# Tuning an antibody interface against a DUF4258 protein

The starting design was an antibody Fv, modelled against a helix, its adjoining loop and nearby strand ends of a DUF4258 domain-containing protein.

Target: MVIMSIILKITKHADDKRRLEGISINQIKTAIKRGSIIKQTDGYLAHYSYIKVAYKKIGKGVYKIKTVFVD

Starting design: VH: QVQLQQSGPELVRPGASVKISCKASGYTFTEYAMNWVKQRPGQGLEWIGWIWPSDGKTKYNEKFKGKATLTVDKSSSTAFMQLSSLTSEDSAVYFCATMRNTKFNYWGQGTTVTVSS VL: DIVMTQAAFSNPVTLGTSASISCRSSKSLLDSNGYNRLYWYLQRPGQSPQLLIYRNSNRASGVPDRFSGSGSGTDFALRISRVEAEDVGVYYCGQVYDETYTFGTGTKLELK

In silico complex, binder last:
Amino acid sequence: MVIMSIILKITKHADDKRRLEGISINQIKTAIKRGSIIKQTDGYLAHYSYIKVAYKKIGKGVYKIKTVFVD
Amino acid sequence: QVQLQQSGPELVRPGASVKISCKASGYTFTEYAMNWVKQRPGQGLEWIGWIWPSDGKTKYNEKFKGKATLTVDKSSSTAFMQLSSLTSEDSAVYFCATMRNTKFNYWGQGTTVTVSS
Amino acid sequence: DIVMTQAAFSNPVTLGTSASISCRSSKSLLDSNGYNRLYWYLQRPGQSPQLLIYRNSNRASGVPDRFSGSGSGTDFALRISRVEAEDVGVYYCGQVYDETYTFGTGTKLELK
């Protein structure tokens, strides 16, 4: 599975949150590619393992990460 | 299996510097932050700071700014902590750890630093 | 800065009975998502600390269900049911409400 082929544009807020939770960039990519996806009003919520990622698709293979949190 | 192997004990003089190491194996070194923790007898645990090996971003406890400097060498999967201007207050056991991640929490065995005149 | 307060010793306990270890923070650890940013660690004699509980209510991998966290906001407790000899050691609470970590001074669990 080519998880590393997607591009993340991570907001400062999301980067601060993921570092606070100890979440790697690879874990975020995995959540987007393999997680359960729920469509939201302005984007998507991916859930994989203990991680949730709120994101928008802003181009082909390009994702804006709005926030990250854990269960 | 994940292992954090720290360098051996250090006996150093006041005013000197010391650099201790934490070699990671069993996982992708750049994937998780490396933390450092100080433990003195009777004083419990004090968090020093973390470093993300992927981009070198650091965060320090204010108490340790100017005292501790965190670095990594990605090619050897090794994290380092340098302690400067050593005093007797710096005598402690120092741990590296991948703290906080709910699925990835491992600690090194500790490195004893003894500052003696 | 968030100060974490623990008593230095728990009341000594008999094997097979319950123990409770208290921790208090100087500021609420309840985040905007409803999670308490409180962690529990055990350091057995001669060993490195081991994570027991994350975010107050979740056991780390491999931690027996006889360990449980309770409380919210500023007041927290770790409960150990059916205490075993291997539970002897120093218990630290820790917080990560912001980007920093603060530990309590530790509570030593002793057997009668």
């Amino acid at each position: 599975m080519v998880i590393m082929s997607i591009i993340l544009k991570i907001t400062k807020h999301a980067d601060d949150k993921r570092r606070l939770e100890g979440i790697s960039i690879n874990q975020i990519k995995t959540a987007i590619k393999r997680g359960s996806i729920i469509k939201q009003t302005d984007g998507y919520l991916a859930h994989y393992s203990y991680i949730k990622v709120a994101y928008k698709k802003i181009g082909k293979g390009v994702y804006k990460i709005k926030t990250v949190f854990v269960d | 299996q994940v292992q954090l192997q720290q360098s051996g004990p250090e006996l150093v003089r006041p005013g000197a510097s010391v650099k201790i190491s934490c070699k990671a194996s069993g996982y992708t070194f750049t994937e998780y932050a490396m933390n450092w923790v100080k433990q003195r007898p009777g004083q419990g645990l004090e968090w020093i700071g973390w470093i993300w090996p992927s981009d070198g971003k650091t965060k320090y406890n204010e108490k340790f700014k100017g005292k501790a400097t965190l670095t990594v060498d990605k090619s050897s999967s090794t994290a380092f902590m340098q302690l400067s201007s050593l005093t007797s207050e710096d005598s402690a056991v120092y741990f590296c750890a991948t703290m906080r991640n709910t699925k990835f929490n491992y600690w090194g065995q500790g490195t004893t630093v003894t500052v003696s005149s | 800065d968030i100060v974490m307060t623990q008593a230095a010793f728990s009341n000594p306990v008999t094997l097979g009975t319950s123990a409770s270890i208290s921790c208090r923070s100087s500021k609420s650890l309840l985040d905007s998502n409803g999670y308490n940013r409180l962690y529990w660690y055990l350091q057995r004699p001669g060993q490195s600390p081991q994570l027991l509980i994350y975010r107050n209510s979740n056991r780390a991998s491999g931690v027996p269900d006889r360990f449980s966290g309770s409380g919210s906001g500023t007041d927290f407790a770790l409960r150990i049911s059916r205490v075993e000899a291997e539970d002897v050691g120093v218990y630290y609470c820790g917080q990560v409400y912001d980007e920093t970590y603060t530990f309590g001074t530790g509570t030593k669990l002793e057997l009668k």

Every structure and binding effect here was computed, not measured. Antibody residues are marked VH or VL and numbered sequentially along each chain; unmarked residues belong to the target.

Salt bridges joined VH Asp55 to Arg19, VH Lys57 to Asp15, and VL Arg37 to Glu21. VH Trp52 lay against Arg19 and Gly22, CDR-H3 met Tyr50, and VL reached the target's last residues, Val70 and Asp71. Each variant was built from, and compared with, the best design so far: the working design.

## 1. VH Trp52 and Lys57

We began with tyrosine in place of VH Trp52, which covered Arg19 and Gly22, and glutamate in place of VH Lys57, the partner of Asp15. There was reason to expect that the pair made binding far weaker, and it was dropped. No reliable pose emerged. A smaller ring and an acid facing Asp15 could each have contributed.

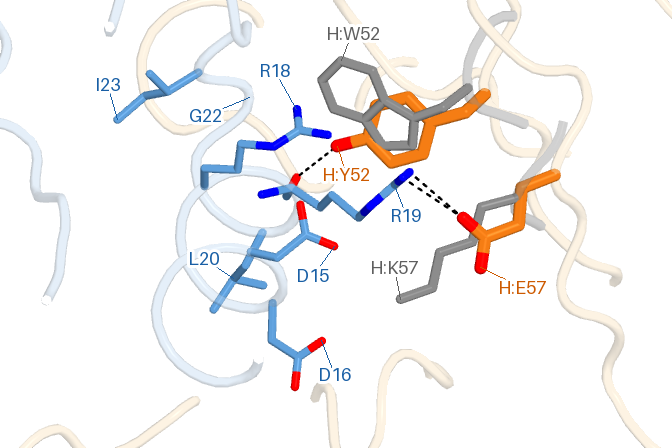
VH Trp52 to tyrosine and VH Lys57 to glutamate near Asp15, Arg19 and Gly22, with old side chains gray, new ones orange and target residues blue. These views use one predicted model apiece and draw its polar contacts as dashes; the discussion ignores those that don't recur across predictions.

## 2. VH Glu31 and Asp55

Next came histidine in place of VH Glu31, which hydrogen-bonded to Ser24, and leucine in place of VH Asp55, which paired with Arg19. In our computational screen, these mutations were predicted to weaken binding greatly, and neither was kept. The variant could not be placed with confidence. Leucine's inability to form a salt bridge was one possible cause.

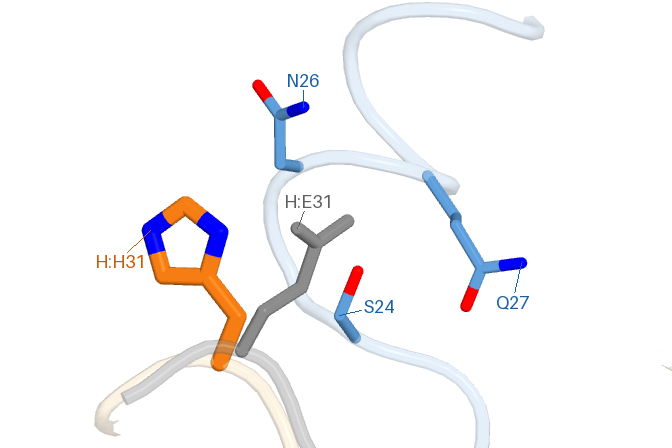
VH Glu31 to histidine near Ser24, Asn26 and Gln27, overlaid on the earlier pose.

## 3. VH Tyr32 and Trp52

This variant had tryptophan in place of VH Tyr32, which grazed Gly22 and Gln27, and tyrosine in place of VH Trp52, over Arg19 and Gly22. The double mutation severely compromised predicted affinity and was discarded. Its pose was uncertain. Tyrosine at VH 52 had now featured in two large losses, though never alone.

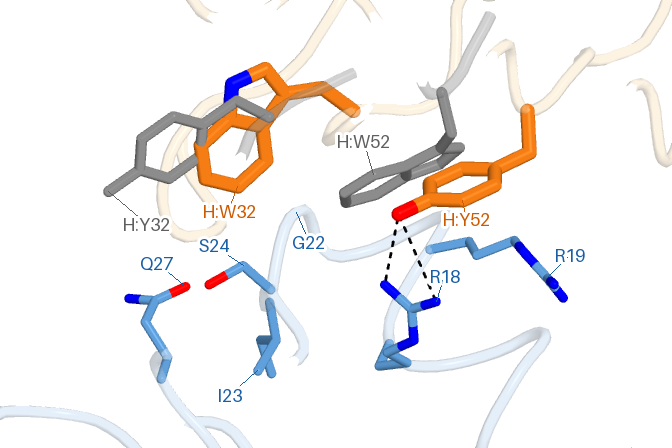
VH Trp52 to tyrosine and VH Tyr32 to tryptophan near Arg19, Gly22 and Gln27.

## 4. VH Lys103

Isoleucine went in place of VH Lys103, which rested on Tyr50. The computed outcome was no real change in binding, so lysine stayed. Isoleucine also rested on Tyr50, while VH Glu31 gained a hydrogen bond to Asn26. The contact with the ring apparently did not need a charge.

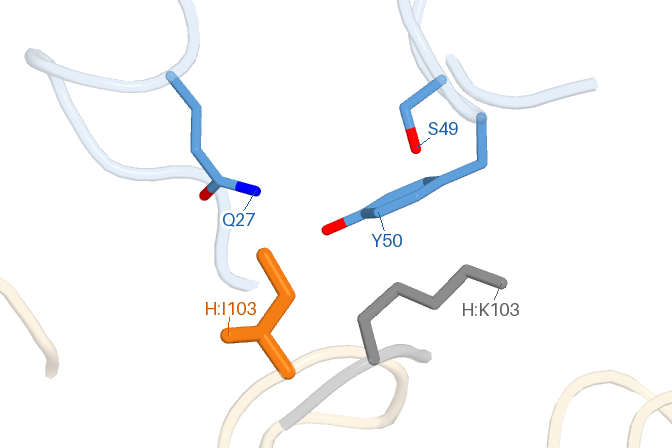
VH Lys103 to isoleucine near Gln27, Ser49 and Tyr50.

## 5. VL Tyr35 and Tyr97

Here we had valine in place of VL Tyr35, which leaned on Asp71, and tryptophan in place of VL Tyr97, which brushed Leu20. For this variant, predicted affinity stayed about level, and the working design stood. Neither new residue held a steady target contact, suggesting that the two tyrosines contributed little in this setting.

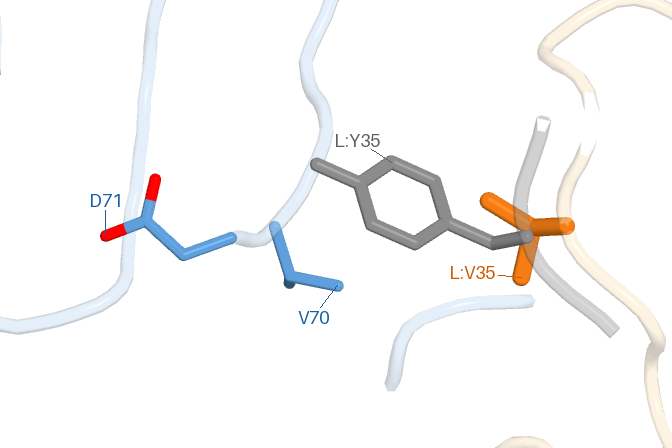
VL Tyr35 to valine beside Val70 and Asp71.

## 6. VH Asp55 and VL Arg37

Glutamine in place of VH Asp55 and phenylalanine in place of VL Arg37 changed the salt-bridge partners of Arg19 and Glu21, respectively. With both present, modelled binding fell sharply, and they were set aside. No dependable pose was found. At least one of those charge pairs probably mattered.

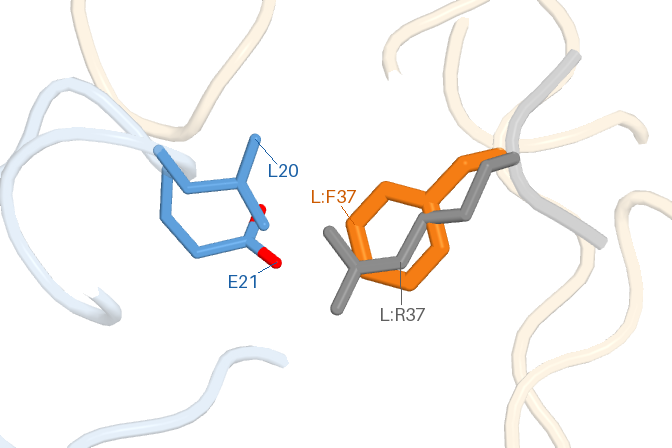
VL Arg37 to phenylalanine near Leu20 and Glu21, overlaid on the earlier pose.

## 7. VL Tyr35

A single mutation put histidine in place of VL Tyr35, which lay against Asp71. There was reason to expect that this made binding stronger, and it entered the working design.

Histidine touched both Val70 and Asp71 and hydrogen-bonded to the Asp71 backbone. Elsewhere, VH Thr102 took over the Tyr50 hydrogen bond from VH Asn101, VL Arg37 bonded to the Leu20 backbone, and VL Arg55 released the Asp71 backbone. A compact polar ring seemed to suit the target's tail.

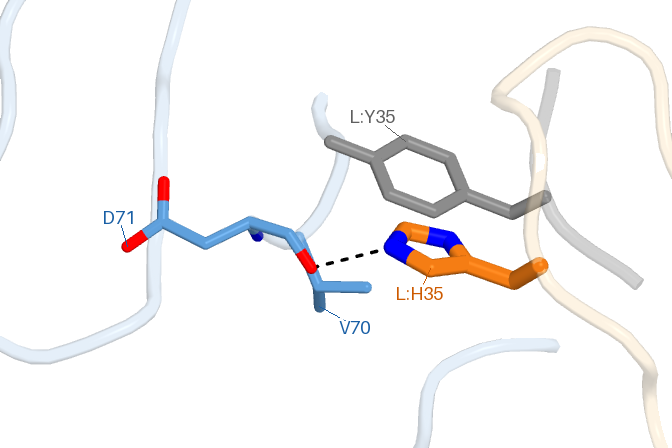
VL Tyr35 to histidine beside Val70 and Asp71.

## 8. VH Phe104 and VL Val96

Leucine went in place of VH Phe104, which had no stable target contact, and asparagine in place of VL Val96, which skimmed Leu20. In our screen, the pair was predicted to strengthen binding, and both were carried forward.

Neither gained contacts itself. However, VH Tyr32 settled on Gly22, VH Met99 met Glu21, and VH Asn101 bonded backbone to backbone with Gly22, while VH Thr102 lost its bond to Tyr50 and VH Lys103 left that ring. The benefit was probably indirect, through repositioned loops.

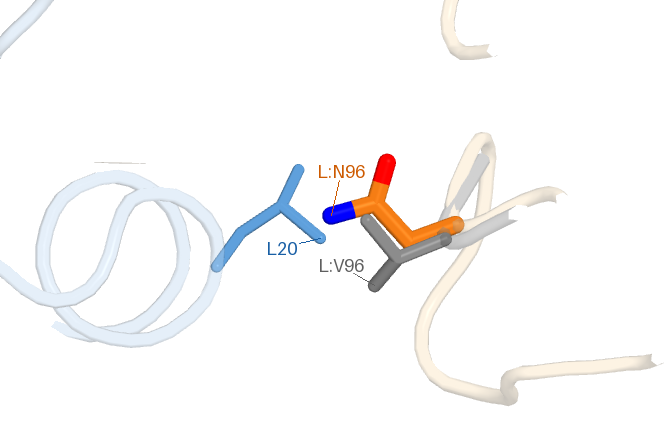
VL Val96 to asparagine near Leu20.

## 9. VH Trp52, VH Lys57 and VL Arg37

This variant combined serine in place of VH Trp52, phenylalanine in place of VH Lys57 and asparagine in place of VL Arg37. The tryptophan had covered Arg18, Arg19 and Gly22, the lysine had flanked Arg19, and the arginine had touched Leu20 and paired with Glu21. The triple mutation badly compromised computed affinity and was rejected. With no trustworthy pose, lost packing and charge pairing were only plausible explanations.

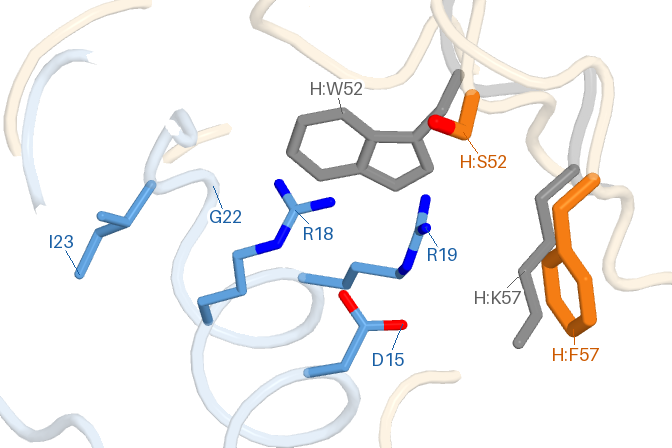
VH Trp52 to serine and VH Lys57 to phenylalanine near Asp15, Arg19 and Gly22, overlaid on the earlier pose.

## 10. VL Arg55

Next was isoleucine in place of VL Arg55, which by now hydrogen-bonded to the Asp71 backbone again. The predicted outcome was a loss of binding, so arginine remained. Isoleucine made no lasting contact, and VL His35 also lost its hold on Asp71. A long hydrogen-bond donor probably helped steady the target's tail.

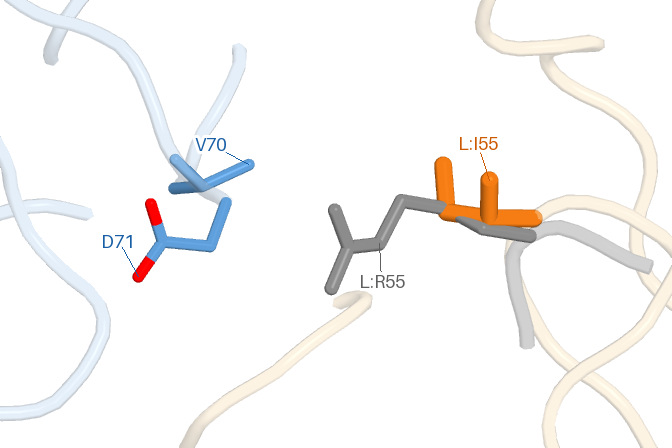
VL Arg55 to isoleucine near Val70 and Asp71.

## 11. VH Thr102 and VL His35

Serine went in place of VH Thr102, which touched Tyr50 and Val70 and shared a backbone hydrogen bond with Glu21. Tyrosine went in place of VL His35, which held Val70 and Asp71. For this variant, expected affinity fell relative to the working design, which was retained.

Serine added a hydrogen bond to Glu21 but gave up threonine's packing, and tyrosine scarcely reached the tail. Those losses apparently outweighed the gains, including new packing by VL Arg55 and VL Asn96.

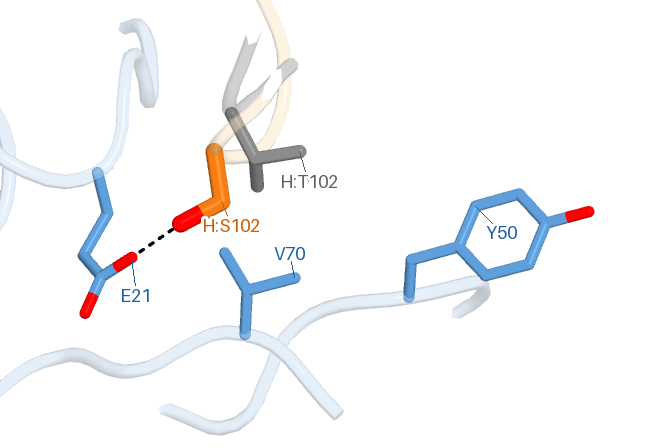
VH Thr102 to serine among Glu21, Tyr50 and Val70.

## 12. VL His35 and Tyr97

We then had asparagine in place of VL His35, against Val70 and Asp71, and leucine in place of VL Tyr97, at the edge of Leu20. With these installed, predicted binding fell steeply, and neither was adopted. Asparagine lost the packing and the Asp71 backbone bond, while leucine remained marginal. Losing the histidine ring was the more visible explanation, though it was not tested separately.

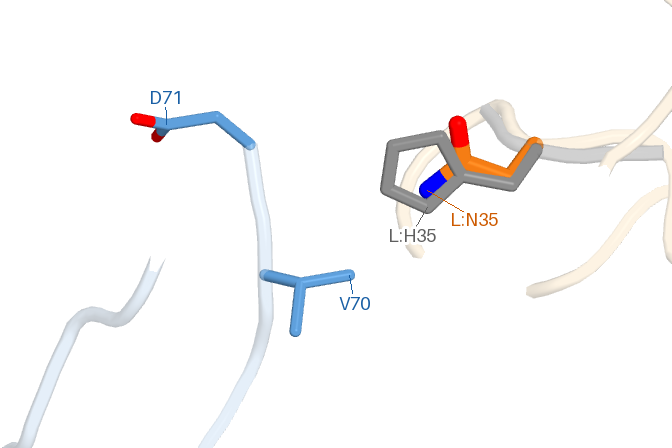
VL His35 to asparagine beside Val70 and Asp71.

## 13. VH Glu31, VL Arg55 and VL Tyr97

This variant carried valine in place of VH Glu31, isoleucine in place of VL Arg55 and arginine in place of VL Tyr97. The old residues had, respectively, bonded to Asn26, bonded to the Asp71 backbone and grazed Leu20. There was reason to expect far weaker binding, and the variant was dropped.

Both hydrogen bonds vanished, and the new arginine found no steady partner. Isoleucine alone had cost less, so one or both companions probably added to the loss.

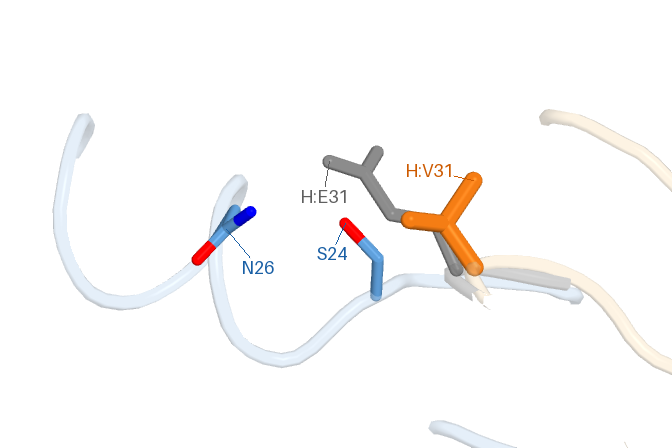
VH Glu31 to valine near Ser24 and Asn26.

## 14. VH Thr102, VL His35 and VL Thr100

Serine in place of VH Thr102 and tyrosine in place of VL His35 returned, at the contacts with Glu21, Tyr50 and the tail. They came with proline in place of VL Thr100, which had no regular target contact. Our screen predicted stronger binding, and all three joined the working design.

Serine now bonded to Glu21 while still touching Val70, and tyrosine hydrogen-bonded to Asp71. VL Arg55 and VL Tyr101 gained bonds to the backbones of Val70 and Leu20, respectively. Proline, the only difference from variant 11, made no steady contact itself, so it probably helped this combination by shaping CDR-L3.

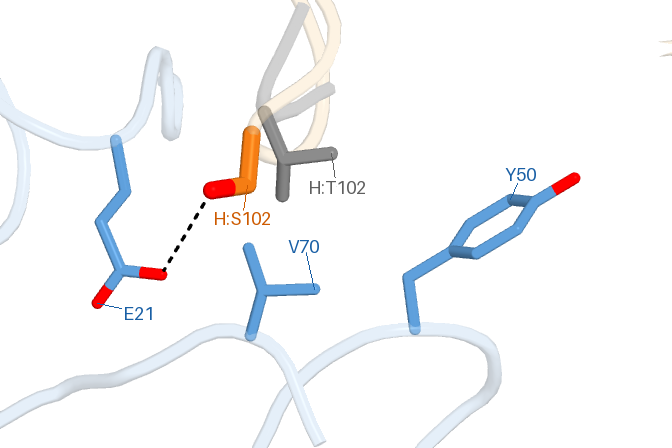
VH Thr102 to serine with Glu21, Tyr50 and Val70.

## 15. VH Met99

Leucine went in place of VH Met99, which now only brushed Leu20, Glu21 and Gly22. The mutation greatly compromised modelled affinity, so methionine stayed. Leucine pressed against Gly22, but hydrogen bonds from VH Tyr32 to Gln27 and VL Tyr35 to Asp71 disappeared. A branched side chain may have disturbed a fit that flexible methionine allowed.

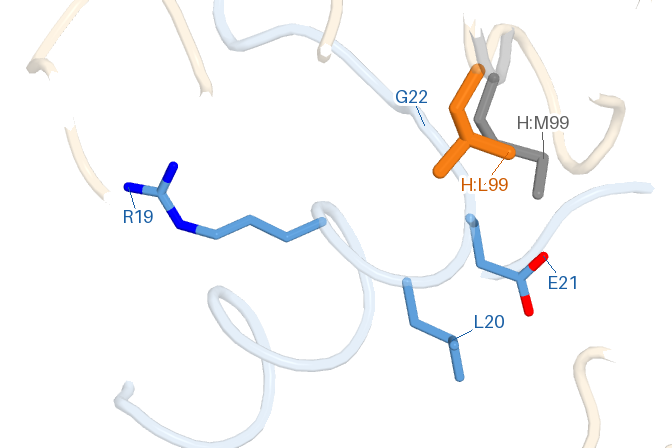
VH Met99 to leucine near Leu20, Glu21 and Gly22.

## 16. VH Tyr32

Proline went in place of VH Tyr32, which lay across Gly22, Ser24 and Gln27 and hydrogen-bonded to Gln27. The computed outcome was a large loss of binding, and tyrosine was kept. Proline held none of those contacts, and interactions around the tail rearranged. Losing the aromatic ring and constraining the backbone could both have mattered.

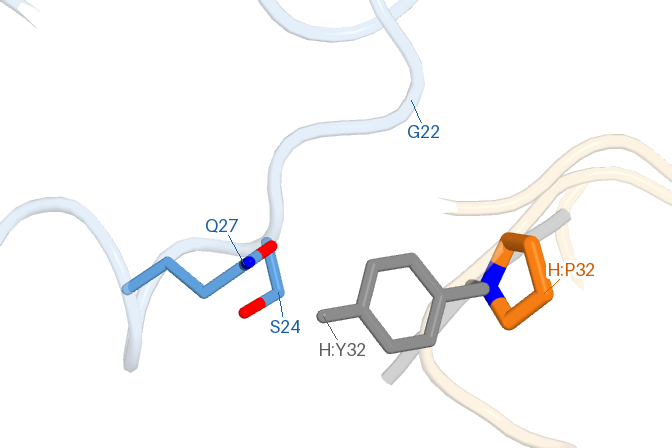
VH Tyr32 to proline near Gly22, Ser24 and Gln27.

## 17. VH Arg100 and VL Glu99

Here we had valine in place of VH Arg100, which lightly touched Glu21 and Gly22, and leucine in place of VL Glu99, which rested on Leu20. For this variant, predicted affinity rose, and it became the working design.

Valine remained peripheral, and leucine kept the Leu20 contact. VH Trp50 also reached Leu20, VH Tyr32 met Ile23, and VH Glu31 bonded to Ser24, although VH Trp52 left Gly22. More hydrophobic surroundings plausibly suited Leu20, but neither mutation was tested alone.

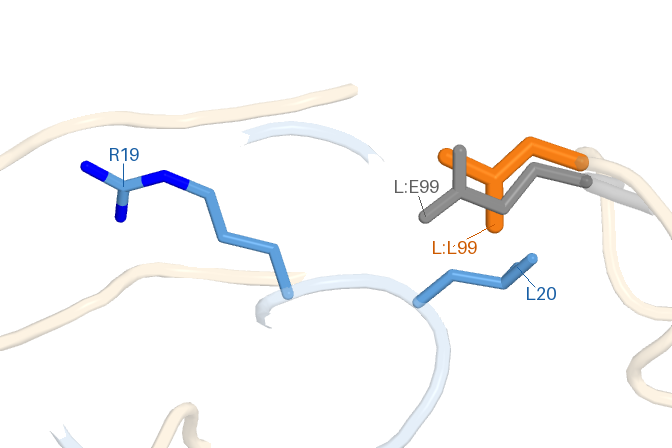
VL Glu99 to leucine near Arg19 and Leu20.

## 18. VH Asn101 and VL Leu99

Alanine went in place of VH Asn101, which bonded to Gly22 and Gln27 and touched Tyr50 and Val70. Lysine went in place of VL Leu99, against Leu20. With both present, expected binding fell a long way, and they were discarded.

Alanine merely grazed Glu21, while lysine and VH Trp50 both came away from Leu20. Either the lost polar network or the disrupted hydrophobic patch could have been responsible.

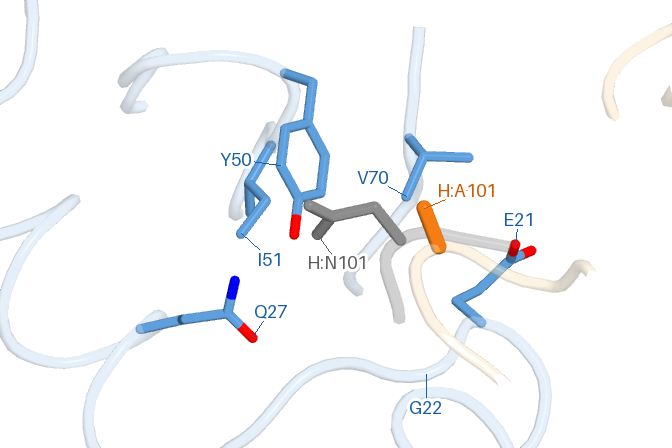
VH Asn101 to alanine among Gly22, Gln27, Tyr50 and Val70.

## What the predictions favored

The best design was variant 17, which accumulated the mutations of variants 7, 8, 14 and 17, with VL 35 back at tyrosine. It was predicted to bind far better than the start, through a confidently modelled interface.

Final design: VH: QVQLQQSGPELVRPGASVKISCKASGYTFTEYAMNWVKQRPGQGLEWIGWIWPSDGKTKYNEKFKGKATLTVDKSSSTAFMQLSSLTSEDSAVYFCATMVNSKLNYWGQGTTVTVSS VL: DIVMTQAAFSNPVTLGTSASISCRSSKSLLDSNGYNRLYWYLQRPGQSPQLLIYRNSNRASGVPDRFSGSGSGTDFALRISRVEAEDVGVYYCGQNYDLPYTFGTGTKLELK

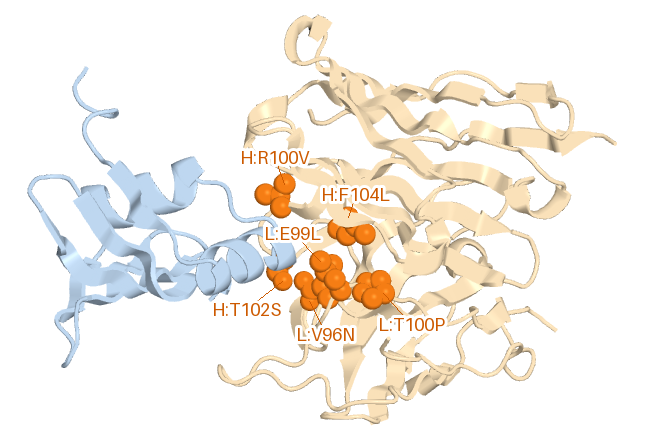
The whole final complex, with the target pale blue, the binder pale orange and side chains that differ from the start as orange spheres.

Along the target's helix, the predictions favored complementary charges: VH Asp55 for Arg19, VH Lys57 for Asp15 and VL Arg37 for Glu21, with the broad ring of VH Trp52 against Arg19. These were only changed in combinations, so their individual worth remained uncertain. Leu20 was best accommodated among hydrophobic side chains: VH Trp50, VL Leu99 and VL Tyr101.

From Glu21 to Gln27, the favored partners were aromatic VH Tyr32, flexible VH Met99, and hydrogen-bonding VH Glu31, VH Asn101 and VH Ser102. At the tail, they were the long donor VL Arg55 and a polar ring at VL 35. Tyrosine there, paired with VH Ser102, came out ahead only alongside VL Pro100. Like the pairing of VH Leu104 with VL Asn96, that showed the value of residues with little direct contact.

The predictions argued against combinations that removed the salt bridges or shrank VH Trp52, and against leucine at VH 99, proline at VH 32 and isoleucine at VL 55.